# Reshaping a minibinder for aspartate-semialdehyde dehydrogenase

The target, aspartate-semialdehyde dehydrogenase from Alphaproteobacteria: MISHRILSGLACALLLISCQQATGDDPGGQGAANSEDGSADPASQLRLRPDGLEVTGAEGIYLAFDSPRETVERELARVLGPIADRSRNAECGAGTVDSTRFPGGLTVNFQAGRLKGWVLKDPGGSTNEIATDKGIGLGSDEGALDKAYSVEAMESTLGDEFVTDQGISGFLTGQEGSRKVEALYSGTTCFVR

The starting minibinder, 80 residues long: QLKLKKFSDKEVEEILKLVEEKREKLGEKNFQGQVIFKKDGKPYNVIFIFIKSKNKKLSLLIKVYLNGKFVGAMLKKLPQ

The site spans target strands carrying Glu152, Met154, Ser156, Val163 and Gly167. Loops add Pro50, Asp51 and Phe65, the stretch from Cys92 to Ala94, and Thr157, Asp165 and Arg193. The binder meets this surface with four strands and nearby loops.

All structures and outcomes here are computed rather than measured, so real binding may differ.

## Design 1: I51M

Ile51, on the binder's second strand, rests against the target's Met154 and Ser156. With methionine there, the design is predicted to bind more weakly, and the replacement is dropped. Met51 keeps Met154 but trades Ser156 for the target's Arg193. Isoleucine branches close to the backbone, which may suit this strand better than a flexible chain does.

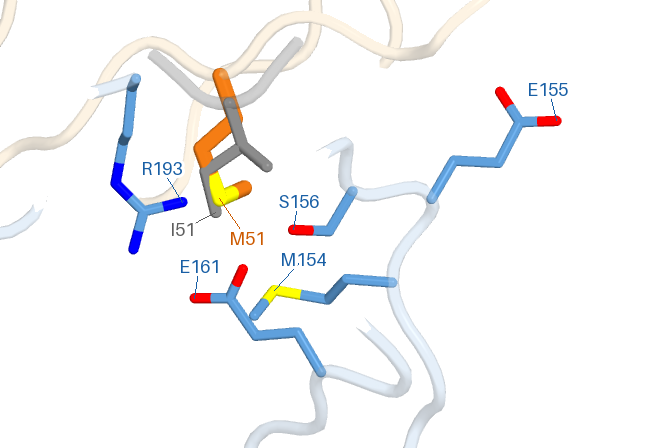
I51M, with the old side chain in gray, the new in orange, and target Met154, Glu155, Ser156, Glu161 and Arg193 in blue. Only one of the repeated predictions is pictured each time, with dashes for its possible hydrogen bonds; a bond that most other predictions lack is treated as absent in the text.

## Design 2: F31V

The binder's loop residue Phe31 touches target Cys92, Gly93 and Arg193, sharing a backbone hydrogen bond with Gly93. The modelled interface deteriorates with valine, so phenylalanine stays. Val31 reaches only Arg193, and its neighbour Gln32 loses hydrogen bonds to Cys92 and Gly93. The large ring probably helps seat the loop.

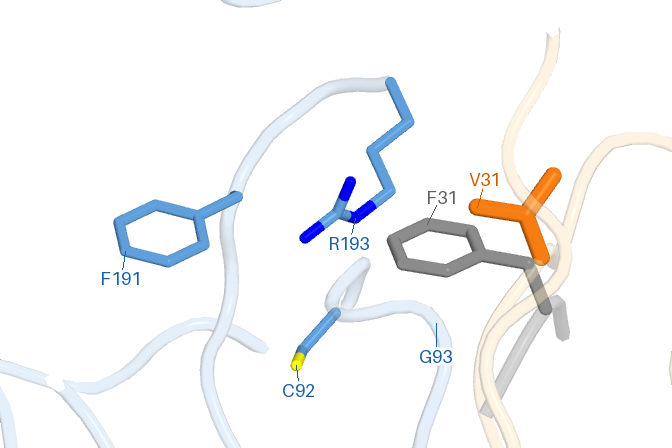
F31V beside target Cys92, Gly93, Phe191 and Arg193.

## Design 3: Q32V/Y65L

Gln32, on the binder's first strand, hydrogen-bonds to the target backbone at Cys92, Gly93 and Thr189. Tyr65, on the third, does so at Pro50 and also touches target Asp51 and Phe65. Predicted binding is much weaker, and neither replacement is kept.

Val32 only grazes the target, while Leu65 retains just Asp51. Neither side chain can form hydrogen bonds, a likely cost, though their effects cannot be separated.

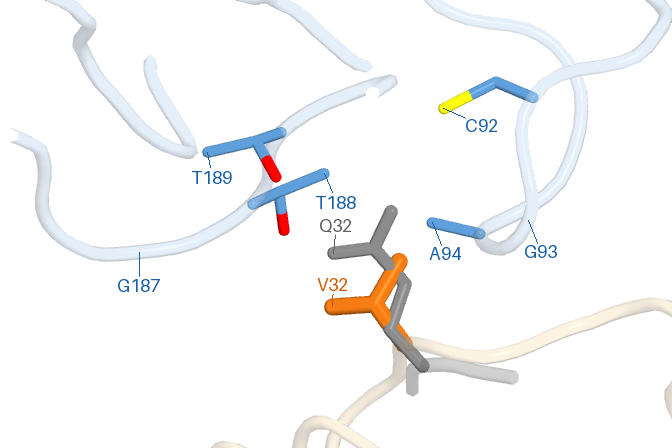
Q32V with target Cys92 to Ala94 and Gly187 to Thr189.

## Design 4: F70V

On the binder's fourth strand, Phe70 lies against target Pro50, Gln166 and Gly167, its backbone hydrogen-bonded to Asp51. The modelled interface deteriorates sharply, leaving the start as the best design so far. Only the Pro50 contact survives, suggesting that valine is too small to bridge these target segments.

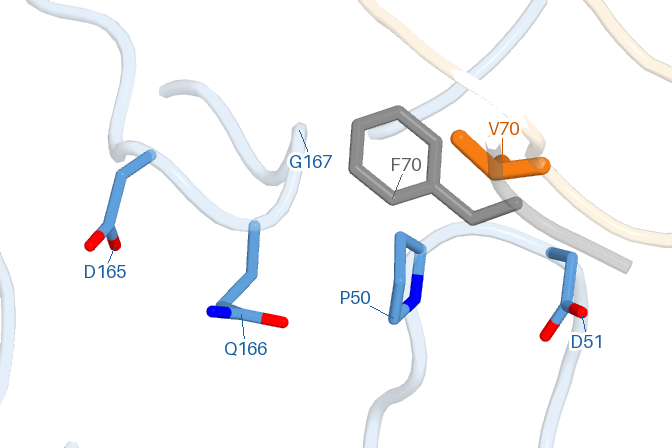
F70V among target Pro50, Asp51 and Asp165 to Gly167.

## Design 5: L2R

The binder's Leu2, in its opening loop, contacts target Val163 and Asp165 and makes a backbone hydrogen bond to Glu152. The arginine version is predicted to bind far more weakly and is discarded. Arg2 forms a salt bridge with Glu152 but gives up leucine's packing. An ion pair competing with water apparently cannot repay that loss.

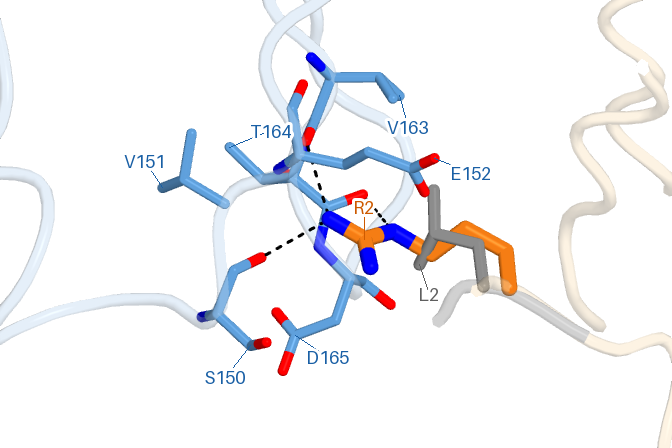
L2R near target Ser150 to Glu152 and Val163 to Asp165.

## Design 6: I47T/K52L

Both positions lie on the binder's second strand: Ile47 has no lasting target contact, and Lys52 pairs backbone to backbone with target Thr157. The modelled interface improves, making this the best design so far.

Leu52 preserves the pairing and adds packing and further hydrogen bonding with Thr157, while Thr47 stays off the interface. Leucine against threonine's methyl group is a plausible explanation, but neither replacement is tested alone.

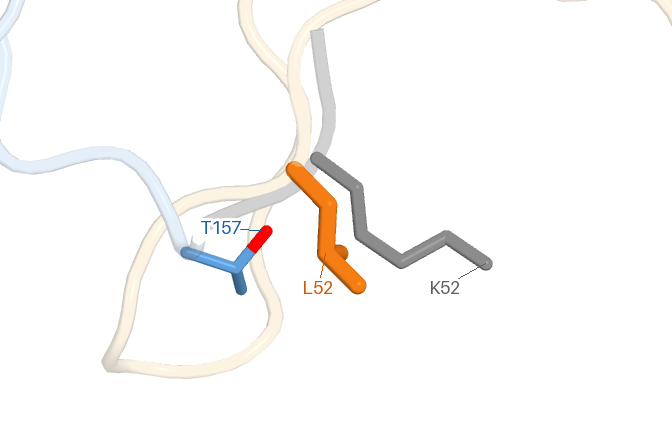
K52L next to target Thr157.

## Design 7: I49S/L52Y

Along the same binder strand, Ile49 leans on the target's Arg193 and Leu52 on its Thr157. This pair is predicted to bind much more weakly and is set aside. Ser49 loses Arg193, and Tyr52 holds only the backbone pairing. Serine may be too short and tyrosine too bulky, and either could drive the result.

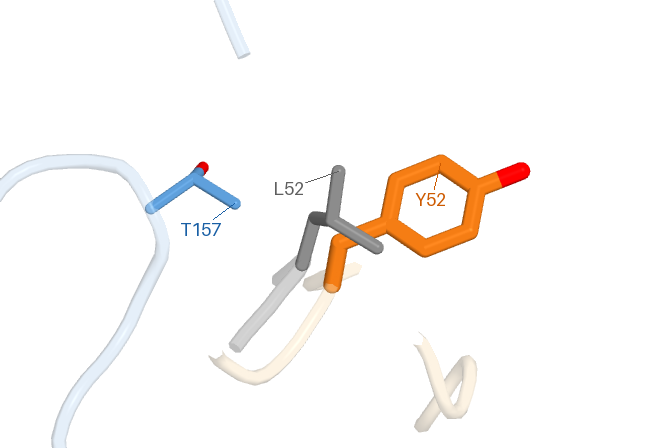
L52Y alongside target Thr157.

## Design 8: I51L

In the best design so far, binder Ile51 touches target Met154, Ser156, Glu161 and Arg193. Leucine weakens predicted binding and is not adopted. The binder shifts on the target, Leu51 lets go of Ser156 and Glu161, and neighbouring Leu52 stops packing against target Thr157. Since leucine and isoleucine are the same size, shape seems to matter here.

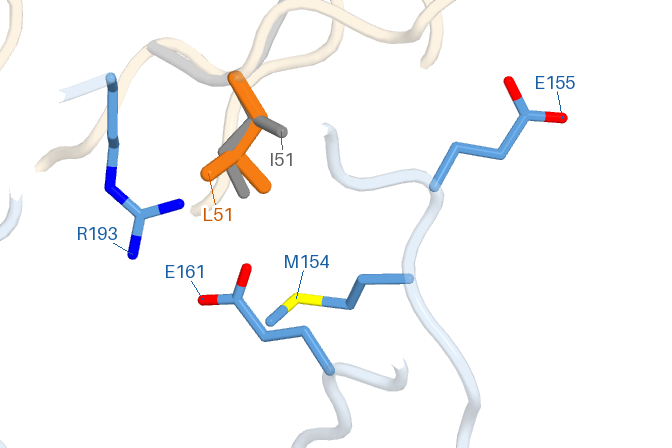
I51L, with the old binder laid onto the new pose, near target Met154, Glu155, Glu161 and Arg193.

## Design 9: A73V

Ala73, on the binder's fourth strand, makes no consistent contact with the target. With valine, the design is predicted to bind more tightly and becomes the best design so far.

Val73 reaches target Asp165 and Gly167, probably filling space that alanine leaves open. Glycine has no side chain, so a small nonpolar group can approach it closely. The gain comes even though binder Gln32 loses its hydrogen bond to target Cys92.

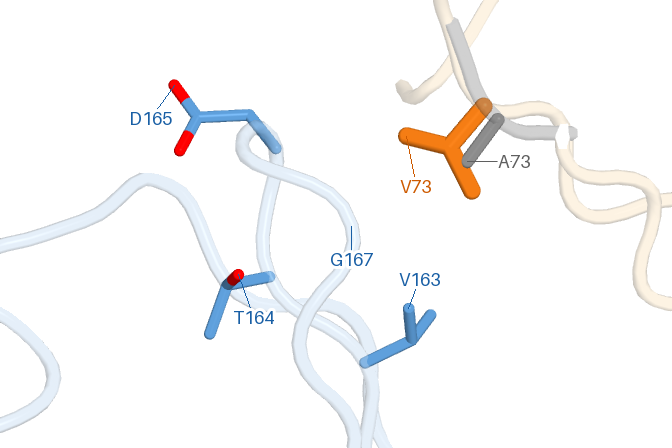
A73V facing target Val163, Thr164, Asp165 and Gly167.

## Design 10: I51M

This replacement now meets a binder carrying Thr47, Leu52 and Val73, where Ile51 still contacts target Met154, Ser156, Glu161 and Arg193. The modelled interface deteriorates markedly, so isoleucine remains. Met51 keeps only Met154, and binder Leu52 loses its backbone pairing and packing with target Thr157. The disturbance appears to spread along the strand.

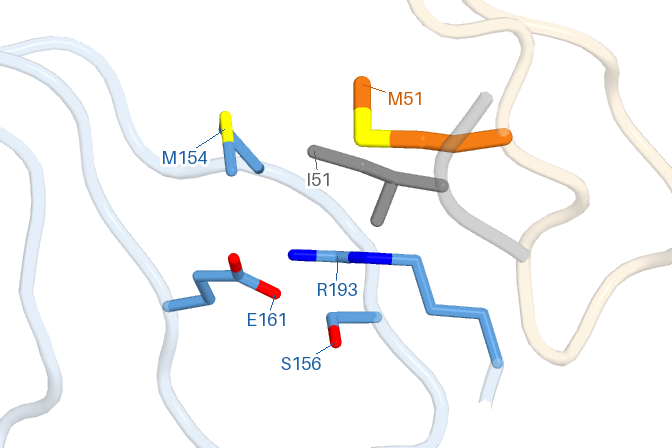
I51M amid target Met154, Ser156, Glu161 and Arg193.

## Design 11: N30E/I51M

The binder's loop residue Asn30 just brushes target Gly93, while Ile51 occupies its patch around target Met154. Binding is expected to be far weaker, and both replacements are dropped.

Glu30 contacts target Gly93 and Gly95, and binder Lys29 gains a salt bridge with target Glu91. However, binder Leu52 again parts from target Thr157. The loop's gains seemingly fail to offset the disruption seen with methionine alone.

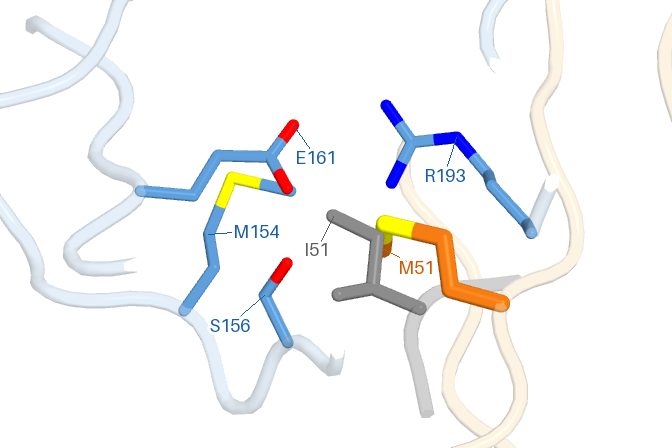
The I51M replacement of this pair, with target Met154, Ser156, Glu161 and Arg193.

## Design 12: Q34A/S53D

Binder Gln34, on the first strand, has no stable target contact, and Ser53, on the second, skims target Glu155 to Thr157. The modelled interface is essentially unchanged, and the pair is not carried forward. Ala34 and Asp53 remain just as peripheral, which probably explains why.

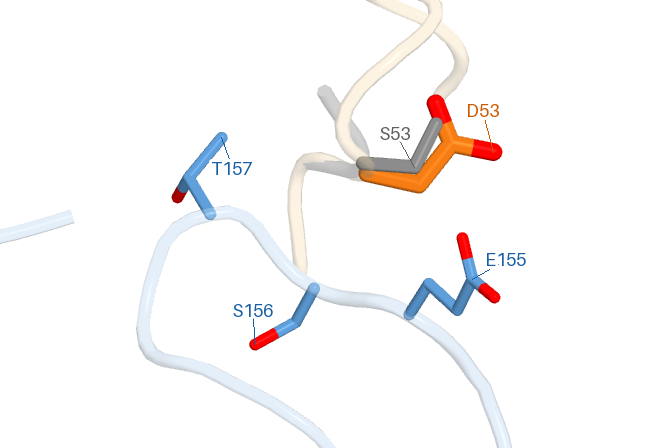
S53D beside target Glu155, Ser156 and Thr157.

## Design 13: F31V/I51M

Binder Phe31 now rests on target Phe191 and Arg193, the latter shared with binder Ile51. Replacing both makes the modelled interface deteriorate severely, so neither is retained. Val31 has no dependable contact, Met51 misses target Ser156 and Glu161, and binder Leu52 comes away from target Thr157. Each replacement has already weakened predicted binding alone, so both may contribute.

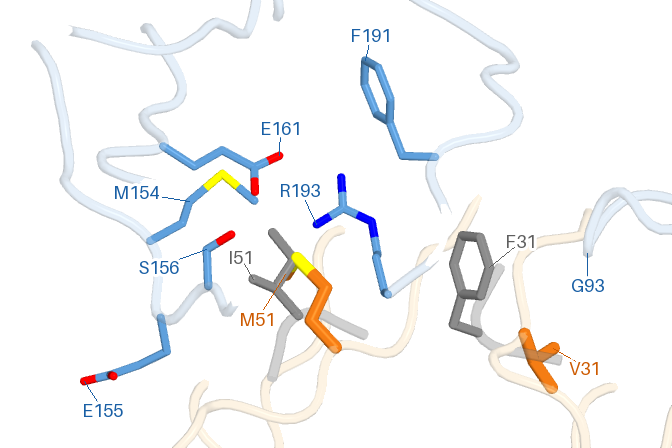
F31V and I51M with target residues including Gly93, Met154, Ser156, Phe191 and Arg193.

## Design 14: I49W/G68D

Binder Ile49 contacts target Arg193, and Gly68, in a binder loop, lightly touches target Asp51. The design is predicted to bind more weakly and is left behind. Despite its size, Trp49 merely grazes target Gly187 and Arg193. Asp68 meets target Phe65 but sits near target Asp66. Poor fit, repulsion between negative charges, or both could be responsible.

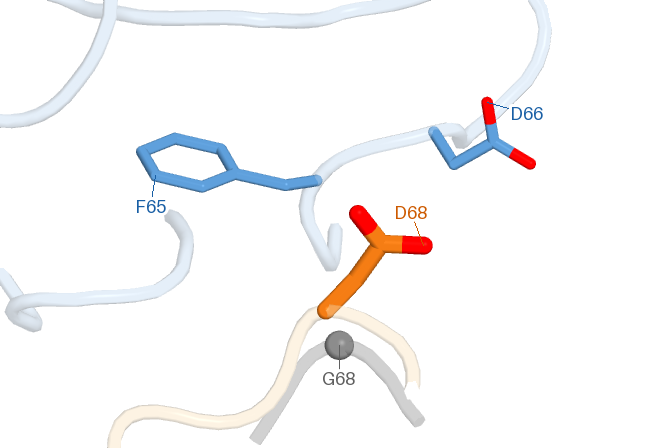
G68D near target Phe65 and Asp66.

## Design 15: S53D

Binder Ser53, in glancing contact with target Glu155 to Thr157, is now replaced alone. Predicted binding holds about level, and serine stays. Aspartate engages those residues no more closely, suggesting that little depends on this side chain.

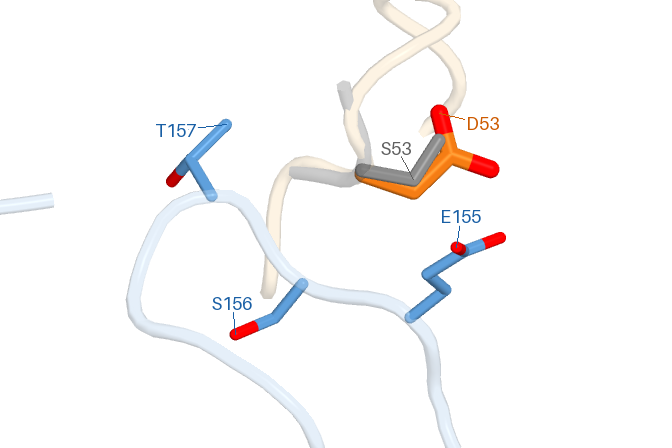
S53D alone, with target Glu155, Ser156 and Thr157.

## Design 16: F50M/L52I

On the binder's second strand, Phe50 hardly reaches target Arg193, while Leu52 packs and hydrogen-bonds with target Thr157. The modelled interface comes out about the same, so the best design so far stands. Met50 stays marginal, and Ile52 preserves the Thr157 interactions while also touching Arg193. Either branched side chain seems acceptable at 52, though the added contact brings no evident benefit.

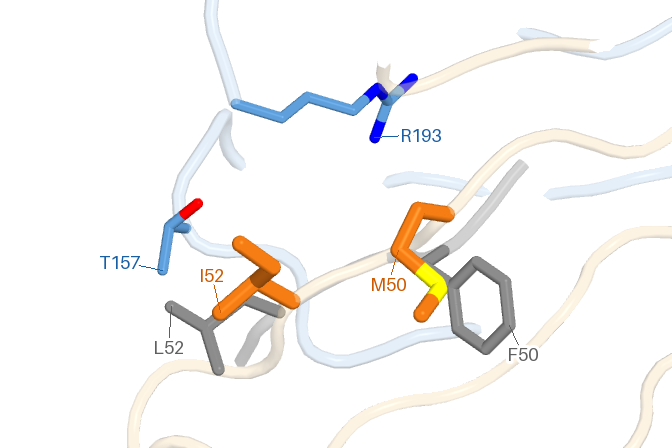
F50M and L52I with target Thr157 and Arg193.

## The final design and what the target wants

The best overall is design 9, carrying I47T/K52L/A73V: QLKLKKFSDKEVEEILKLVEEKREKLGEKNFQGQVIFKKDGKPYNVTFIFILSKNKKLSLLIKVYLNGKFVGVMLKKLPQ

It is predicted to bind much more tightly than the start, and its interface is modelled with confidence.

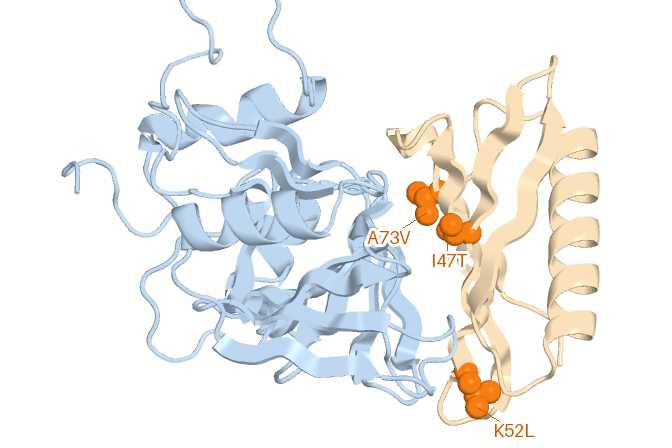
The final complex, with the target in pale blue, the binder in pale orange and side chains that differ from the start as orange spheres.

The predictions favor branched, nonpolar side chains along the binder's second strand: Ile49 against target Arg193, Ile51 against Met154 and Ser156, and leucine or isoleucine at 52, paired with the Thr157 backbone. Position 51 is particular, with both methionine and leucine faring worse.

Elsewhere on the binder, they favor valine at 73 beside target Asp165 and Gly167, leucine at 2 against target Val163, and aromatic rings at 31 and 70. Binder Gln32 and Tyr65 offer hydrogen bonds to the target backbone, although they are only tested together. Binder Leu61, Lys63 and Leu75 also line the interface but are never varied.

The predictions argue against shrinking those rings, trading Leu2's packing for a salt bridge, loosening the pairing with target Thr157 and, less certainly, placing a negative charge near target Asp66.